The target is a DUF5675 domain-containing protein from Bacteroidota.

Target sequence: MKLELIRTYFPNGTNGTIFLNGKILCYSIELPWHNNLSRISCIPEGTYELRKRYSPKYKWHLLLNNVPNRQLILIHVANDAKKELKGCIAPVSLLTAEGKGLESRIALKKINAIVFPELDQNKSRTPPSTSGTITSFLTIKS

Starting nanobody, numbered sequentially along the chain: EVQLVESGGGVVQPGGSLRLSCVASRIIRNINQLAWYRQTPGNQRDWLATIDIFRKTAYADSVKGRFTVSRDNAKNTVYLQMNSLRPEDTALYYCRDFLSAYWGQGTLVTVSS

Here is the predicted structure of the unmutated complex.
Amino acid sequence: MKLELIRTYFPNGTNGTIFLNGKILCYSIELPWHNNLSRISCIPEGTYELRKRYSPKYKWHLLLNNVPNRQLILIHVANDAKKELKGCIAPVSLLTAEGKGLESRIALKKINAIVFPELDQNKSRTPPSTSGTITSFLTIKS
Amino acid sequence: EVQLVESGGGVVQPGGSLRLSCVASRIIRNINQLAWYRQTPGNQRDWLATIDIFRKTAYADSVKGRFTVSRDNAKNTVYLQMNSLRPEDTALYYCRDFLSAYWGQGTLVTVSS
Repeated sequence: MKLELIRTYFPNGTNGTIFLNGKILCYSIELPWHNNLSRISCIPEGTYELRKRYSPKYKWHLLLNNVPNRQLILIHVANDAKKELKGCIAPVSLLTAEGKGLESRIALKKINAIVFPELDQNKSRTPPSTSGTITSFLTIKS
Repeated sequence: EVQLVESGGGVVQPGGSLRLSCVASRIIRNINQLAWYRQTPGNQRDWLATIDIFRKTAYADSVKGRFTVSRDNAKNTVYLQMNSLRPEDTALYYCRDFLSAYWGQGTLVTVSS
């Protein structure tokens, strides 16, 4: 599968549309671009592998792998990027302003419902075909 | 290069109604989300309502129950129906597609006796 995030950059946030195989799935909010500075900026454009990760705070969630000079870049709920994000990506059901949206939990459920089953197939196959490992990517562009 | 043009503004008495229109000049790509805003002099633009391509809507508390956003995809047009207008609704009204960083010229609504 192929997820694409097409961004528009604004001074107070970065808004996006998330496409699944060319069709609109939901929208997104992120911090403004500030040269990839940690905790201040959204992450660079590029294609990132998605990994399933667990933590007590977010339970099962998605991690973007190998983001240049960043760690723990997740896809998690937020409705206000400047208040709630430190570089992560928040899906939303509707946009309301630069870096703001509504119903992030519903939008996140849509993404997780599509991506988690694909990633779970790798864990149920033992030994996994490492050259044929099922991998989900997020491509971020503008 | 999607251009949105607002129209339908005018002068109405308190309690009156107006319907604003937002027409996209480009049809190569459907309007994904469109939002309505208003602005009074010296203030920031206030979000009023959003509608997406699937007709899901949301409203600011200040207009909920009085304003209704709708869309006609065949005409590539989004509407804002404004009922029970009040003097504080007097403003310049804008629409915006969040795929574009551009604002239009807006359409003026004046609510006065």

All structures and outcomes here are computed predictions, untested by experiment.

## Step 1

The first edit is threonine 57 to serine in the binder's CDR2, where threonine only grazes target Leu94. With this edit, predicted affinity climbs, and the variant becomes the parent sequence. Serine is equally peripheral, but binder Phe54 now rests against target Ile24, suggesting an indirect benefit through the loop's position.

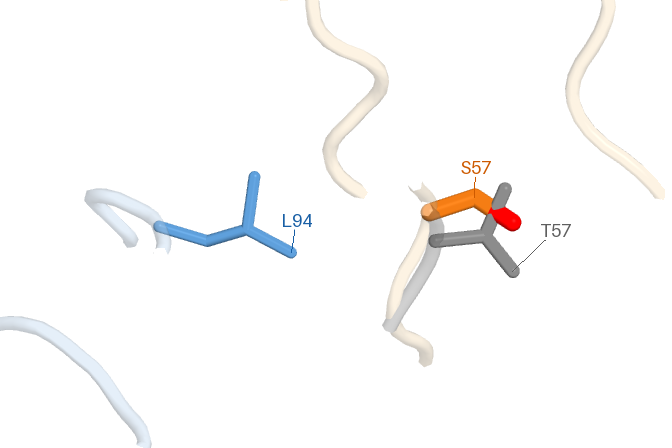
Threonine 57 to serine, with the old side chain gray, the new one orange and target Leu94 blue. In every panel, a dashed line is a polar contact in that particular model; a bond that most other predictions lack is treated as absent in the text.

## Step 2

Aspartate 52 to glutamine alters a CDR2 residue lying against target Tyr27 and Leu94. According to the prediction, the binder becomes far worse at holding the target. No reliable binding arrangement emerges; the longer, neutral side chain may not fit.

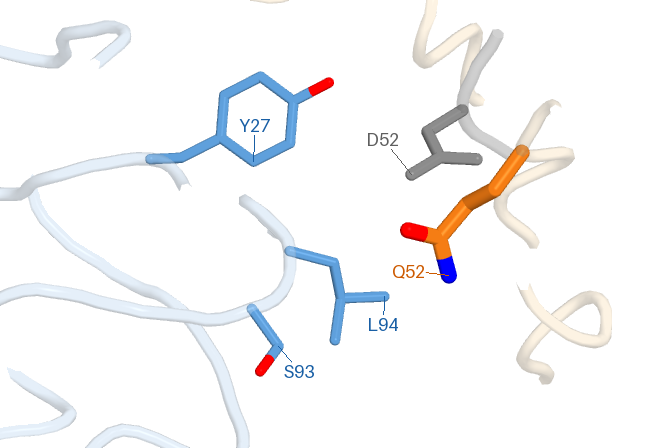
Aspartate 52 to glutamine, with target Tyr27, Ser93 and Leu94.

## Step 3

Aspartate 52 to phenylalanine replaces the same neighbor of target Tyr27 and Leu94. The modelled complex seems much more loosely bound than with the parent sequence. Its geometry is uncertain, but the ring is plausibly too bulky here.

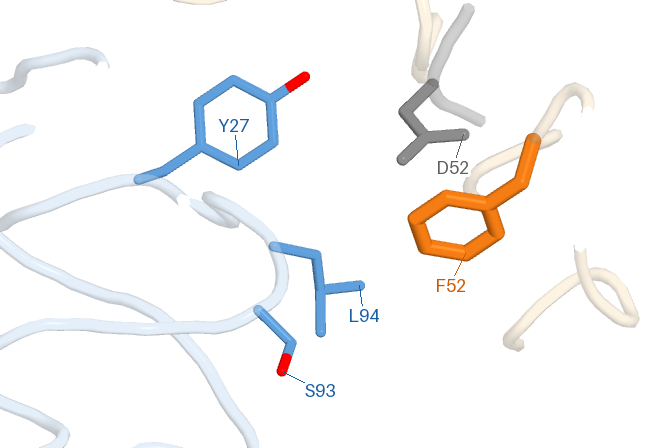
Aspartate 52 to phenylalanine, with target Tyr27, Ser93 and Leu94.

## Step 4

Alanine 101 to proline changes a CDR3 residue in marginal contact with target Phe10. Binding is predicted to be tighter, and the edit joins the parent sequence. Proline packs against Phe10, probably because its ring offers the aromatic side chain more nonpolar surface.

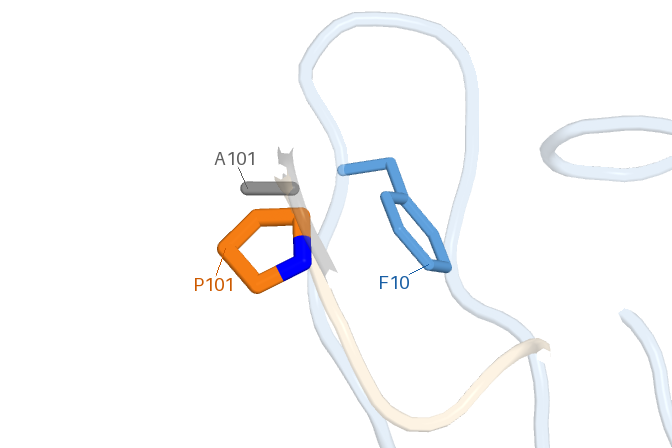
Alanine 101 to proline, beside target Phe10.

## Step 5

Aspartate 52 to phenylalanine recurs in the new parent sequence, where aspartate touches target Tyr27 and Leu94 and also hydrogen-bonds to Tyr27. The computed outcome is much looser binding. Again the binder cannot be placed reliably, consistent with a ring that crowds the site and cannot supply that bond.

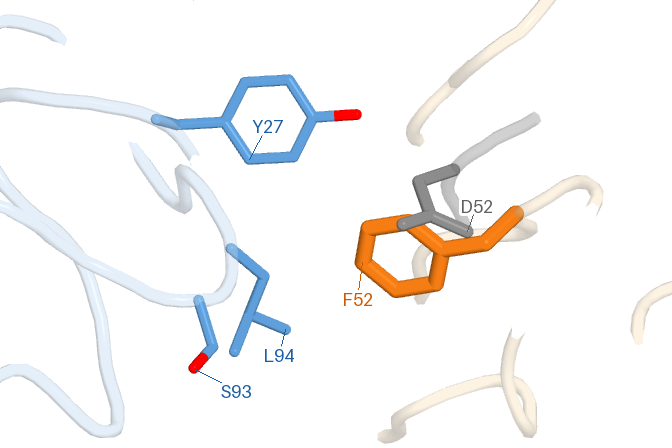
Aspartate 52 to phenylalanine, near target Tyr27, Ser93 and Leu94.

## Step 6

Proline 101 to glutamate replaces the ring resting on target Phe10. Where this edit is made, predicted affinity falls. Glutamate still contacts Phe10, but the backbone of binder Phe98 loses its hydrogen bond to target Thr8, so proline may also help shape CDR3.

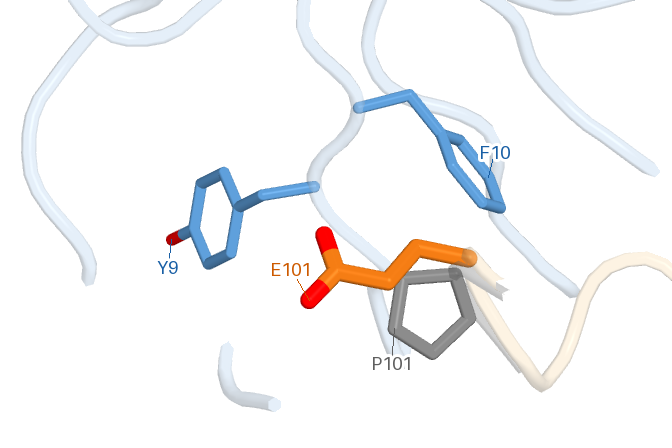
Proline 101 to glutamate, with target Tyr9 and Phe10.

## Step 7

This step combines threonine 50 to lysine in CDR2 with arginine 96 to phenylalanine in CDR3. The threonine touches target Leu94 and hydrogen-bonds to the Leu95 backbone; the arginine lies against target Phe10 and forms a salt bridge with Glu98. According to the prediction, the pair makes the binder far worse at holding the target. No dependable structure results, and losing either polar interaction could contribute.

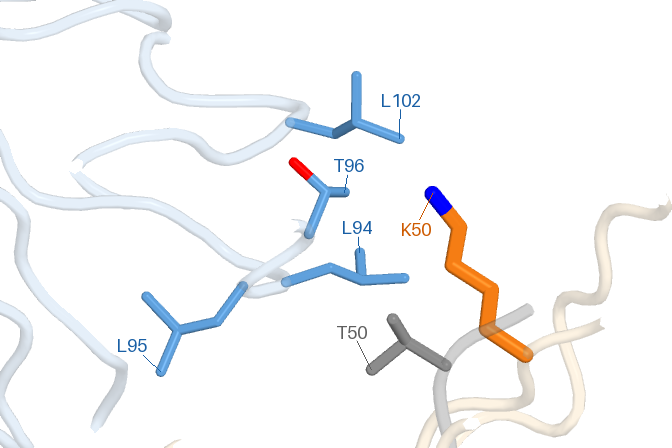
Threonine 50 to lysine, with target Leu94, Leu95, Thr96 and Leu102.

## Step 8

Arginine 96 to threonine changes only the binder's partner for target Phe10 and Glu98. The modelled complex seems much more loosely bound. Threonine makes no stable target contact, and binder Trp47 loses target Leu102, although the backbone of binder Asn32 gains a hydrogen bond to target Tyr27. Arginine's reach and positive charge both appear useful.

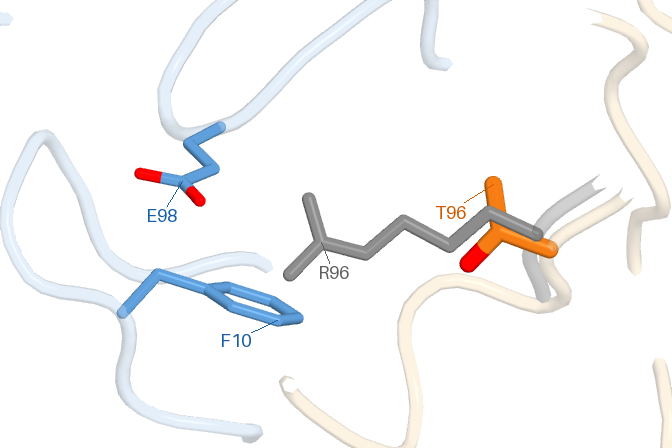
Arginine 96 to threonine, with target Phe10 and Glu98.

## Step 9

Asparagine 32 to leucine in CDR1 accompanies leucine 99 to asparagine in CDR3. Binder Asn32 hydrogen-bonds to target Thr17 and touches Ile24, while binder Leu99 skims target Thr8. Predicted binding is about level with the parent sequence, which is retained. Leu32 packs against target Thr17 and Ile24, Asn99 remains peripheral, and binder Phe98 loses its backbone bond to target Thr8. The new packing may offset the lost hydrogen bonds.

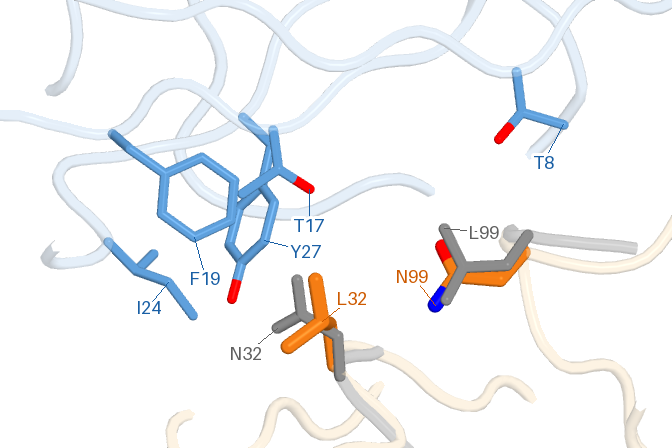
Asparagine 32 to leucine and leucine 99 to asparagine, with target Thr8, Thr17, Phe19, Ile24 and Tyr27.

## Step 10

Threonine 50 to glutamate and arginine 96 to tryptophan replace, respectively, the partner of target Leu94 and Leu95 and that of Phe10 and Glu98. The expected outcome is much looser binding than the parent sequence gives. The new contacts are uncertain, but tryptophan cannot keep the salt bridge, and glutamate may be poorly tolerated beside the leucines.

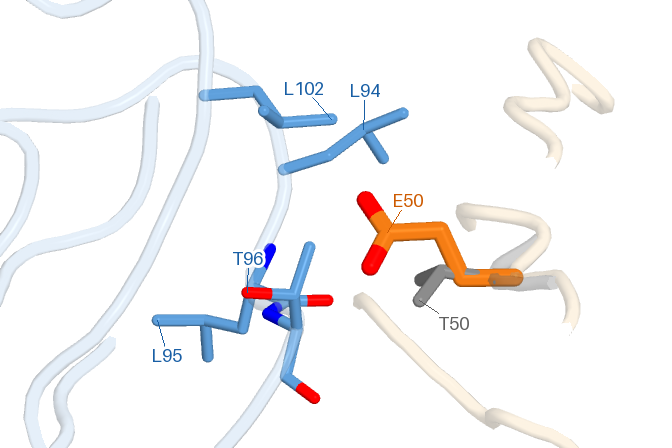
Threonine 50 to glutamate, laid onto the parent's pose, with target Leu94, Leu95, Thr96 and Leu102.

## Step 11

Threonine 50 to methionine is paired with phenylalanine 54 to leucine, both in CDR2. The threonine engages target Leu94 and Leu95, and the phenylalanine meets target Ile24. With these edits, predicted affinity drops sharply. The binder has no well-defined placement. Losing threonine's hydroxyl is a possible cause, though neither edit is tested alone.

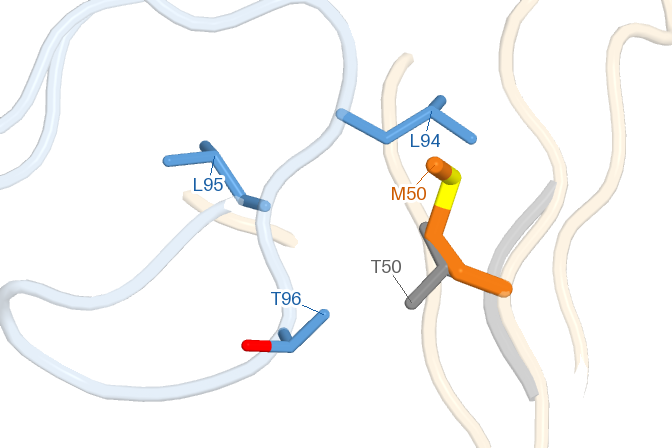
Threonine 50 to methionine, laid onto the parent's pose, with target Leu94, Leu95 and Thr96.

## Step 12

Serine 57 to tyrosine changes a residue that just brushes target Leu94. According to the prediction, the binder holds the target less well. Tyrosine makes similarly faint contact, so the contacts do not explain the loss.

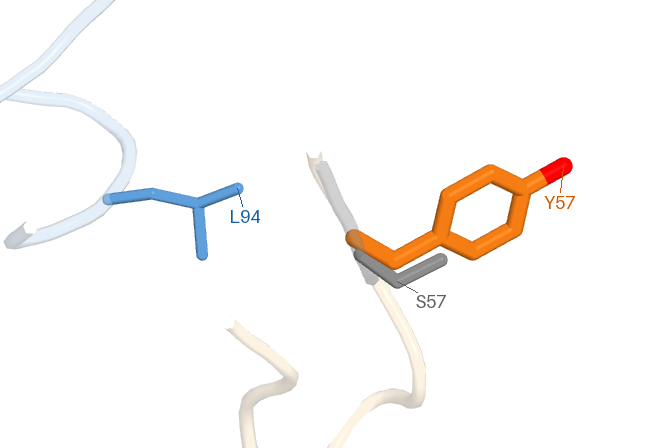
Serine 57 to tyrosine, beside target Leu94.

## Step 13

Aspartate 52 to serine shortens the side chain that touches target Leu94 and hydrogen-bonds to Tyr27. The modelled complex seems more loosely bound. Serine still touches Tyr27 but loses the bond and the Leu94 contact. Binder Ile53 and Phe54 gain contacts around target Ile24, Leu25 and Tyr27, while binder Gln33 loses target Leu94 and binder Phe98 its bond to target Thr8. Aspartate may therefore help keep the binder seated.

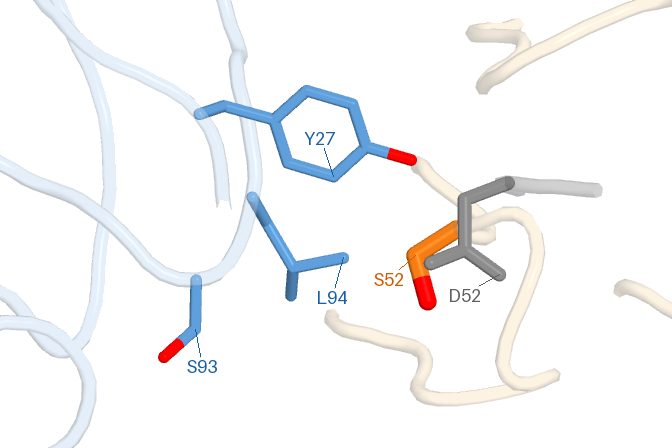
Aspartate 52 to serine, with target Tyr27, Ser93 and Leu94.

## Step 14

Serine 57 to proline returns to the position at the fringe of target Leu94. Binding is predicted to be far looser than for the parent sequence. No trustworthy complex emerges, perhaps because proline's constrained backbone and missing amide hydrogen distort CDR2.

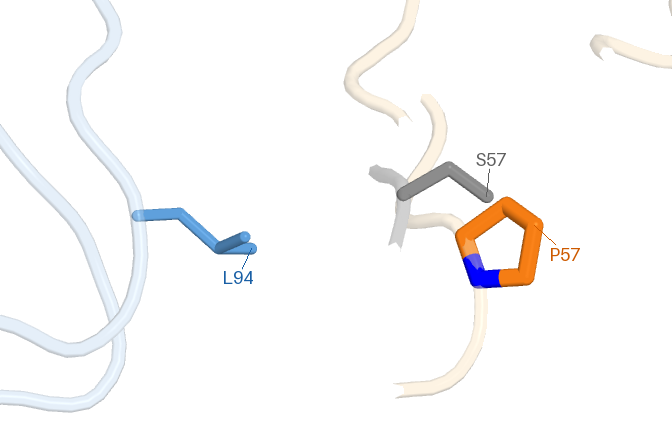
Serine 57 to proline, beside target Leu94.

## Step 15

Glutamine 33 to alanine shortens a CDR1 residue that contacts target Tyr27, Leu94 and Leu95 and hydrogen-bonds to the Leu95 backbone. The computed outcome is much weaker binding. Alanine keeps no lasting contact, presumably lacking both the reach for packing and the amide for bonding.

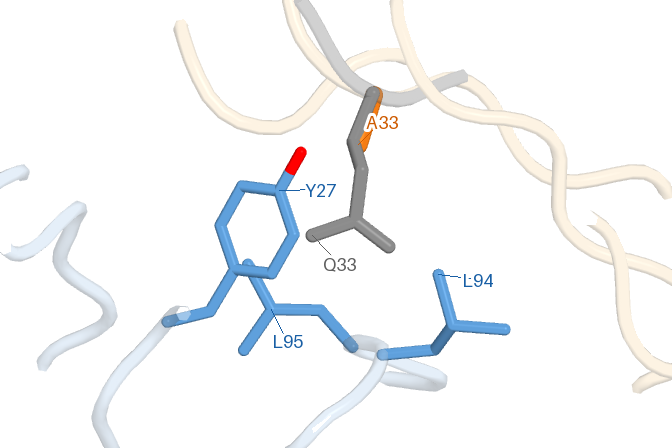
Glutamine 33 to alanine, with target Tyr27, Leu94 and Leu95.

## Step 16

Alanine 58 to arginine enlarges a CDR2 residue lightly touching target Leu94 and Leu102. Where this edit is made, predicted affinity falls steeply. Arginine packs against target Leu94 and forms a salt bridge with Glu103, but binder Asp52 loses target Tyr27 and Leu94, and binder Phe54 loses target Ile24. Its bulk probably displaces the loop, outweighing the new charge pair.

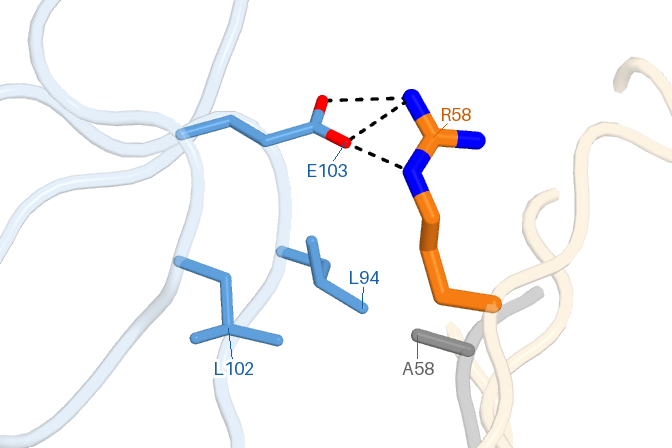
Alanine 58 to arginine, with target Leu94, Leu102 and Glu103.

## Step 17

Alanine 58 to glycine comes with phenylalanine 98 to leucine in CDR3. The alanine grazes target Leu94 and Leu102; the phenylalanine contacts target Asn15, Leu95, Thr96 and Ala97, and its backbone hydrogen-bonds to Thr8. According to the prediction, the binder becomes far better at holding the target, and both edits enter the parent sequence.

Gly58 remains peripheral. Leu98 keeps the packing on target residues 95 to 97, and its backbone now bonds to Asn15. Binder Leu99 gains a backbone bond to target Thr8 and packing on Gly16 and Leu95, while binder Pro101 no longer packs against target Phe10. Smaller side chains may let CDR3 settle closer, but the gain cannot be assigned to either edit alone.

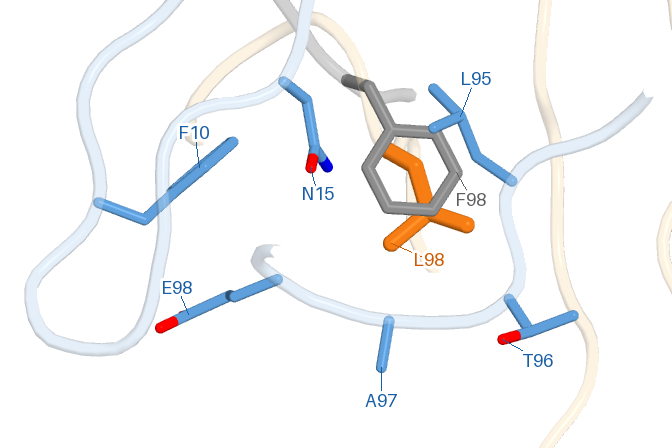
Phenylalanine 98 to leucine, with target Phe10, Asn15 and Leu95 through Glu98.

## Step 18

Leucine 99 to tyrosine replaces a residue that meets target Asn15, Gly16 and Leu95 and bonds through its backbone to Thr8. The modelled complex seems about as tightly bound, and the parent sequence is retained. Tyrosine keeps the packing and exchanges the Thr8 bond for bonds to target Thr17 and the Gly16 backbone. Binder Pro101 regains target Phe10, while binder Leu98 loses target Ala97. These changes appear to cancel.

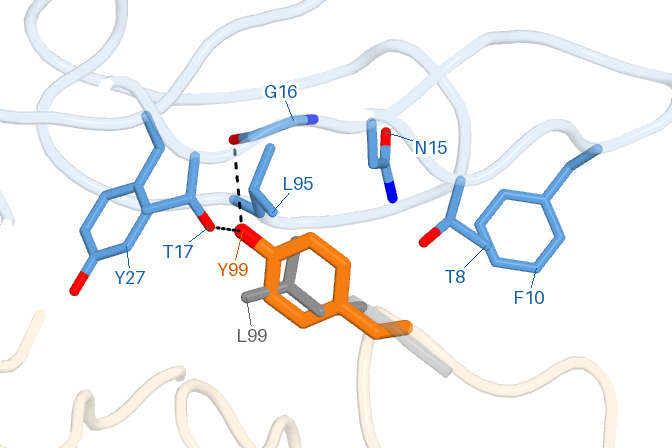
Leucine 99 to tyrosine, with target residues including Thr8, Asn15, Gly16, Thr17 and Leu95.

## Final design and target preferences

The best design carries threonine 57 to serine, alanine 58 to glycine, phenylalanine 98 to leucine and alanine 101 to proline. It is predicted to bind far better than the starting nanobody, with a confidently modelled interface.

Final sequence: EVQLVESGGGVVQPGGSLRLSCVASRIIRNINQLAWYRQTPGNQRDWLATIDIFRKSGYADSVKGRFTVSRDNAKNTVYLQMNSLRPEDTALYYCRDLLSPYWGQGTLVTVSS

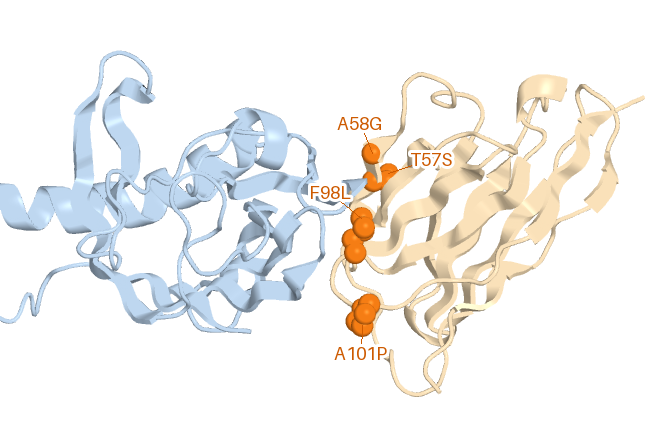
The final complex, with the target pale blue, the binder pale orange and side chains that differ from the start as orange spheres.

The predictions favor a binder that covers the target strand from Leu94 to Ala97 while hydrogen-bonding to its backbone. Binder Gln33 and Thr50 bond to target Leu95, and framework Tyr37 to target Thr96. Binder Trp47, Phe54, Leu98 and Leu99 supply nonpolar packing on and around this strand. Binder Asp52 bonds to target Tyr27, and binder Lys56 and Arg96 pair with target Glu103 and Glu98, respectively.

Single edits most clearly support glutamine's long amide at binder position 33, a short carboxylate at 52 and a long, positive side chain at 96. Threonine at 50 and the combination of Gly58 with Leu98 are supported only by paired edits. Serine is favored at 57 and proline at 101, while 99 accepts leucine or tyrosine. The predictions disfavor tyrosine or proline at 57, arginine at 58, glutamate at 101 and larger residues at 52, and they suggest that a new salt bridge is not worth displacing established packing.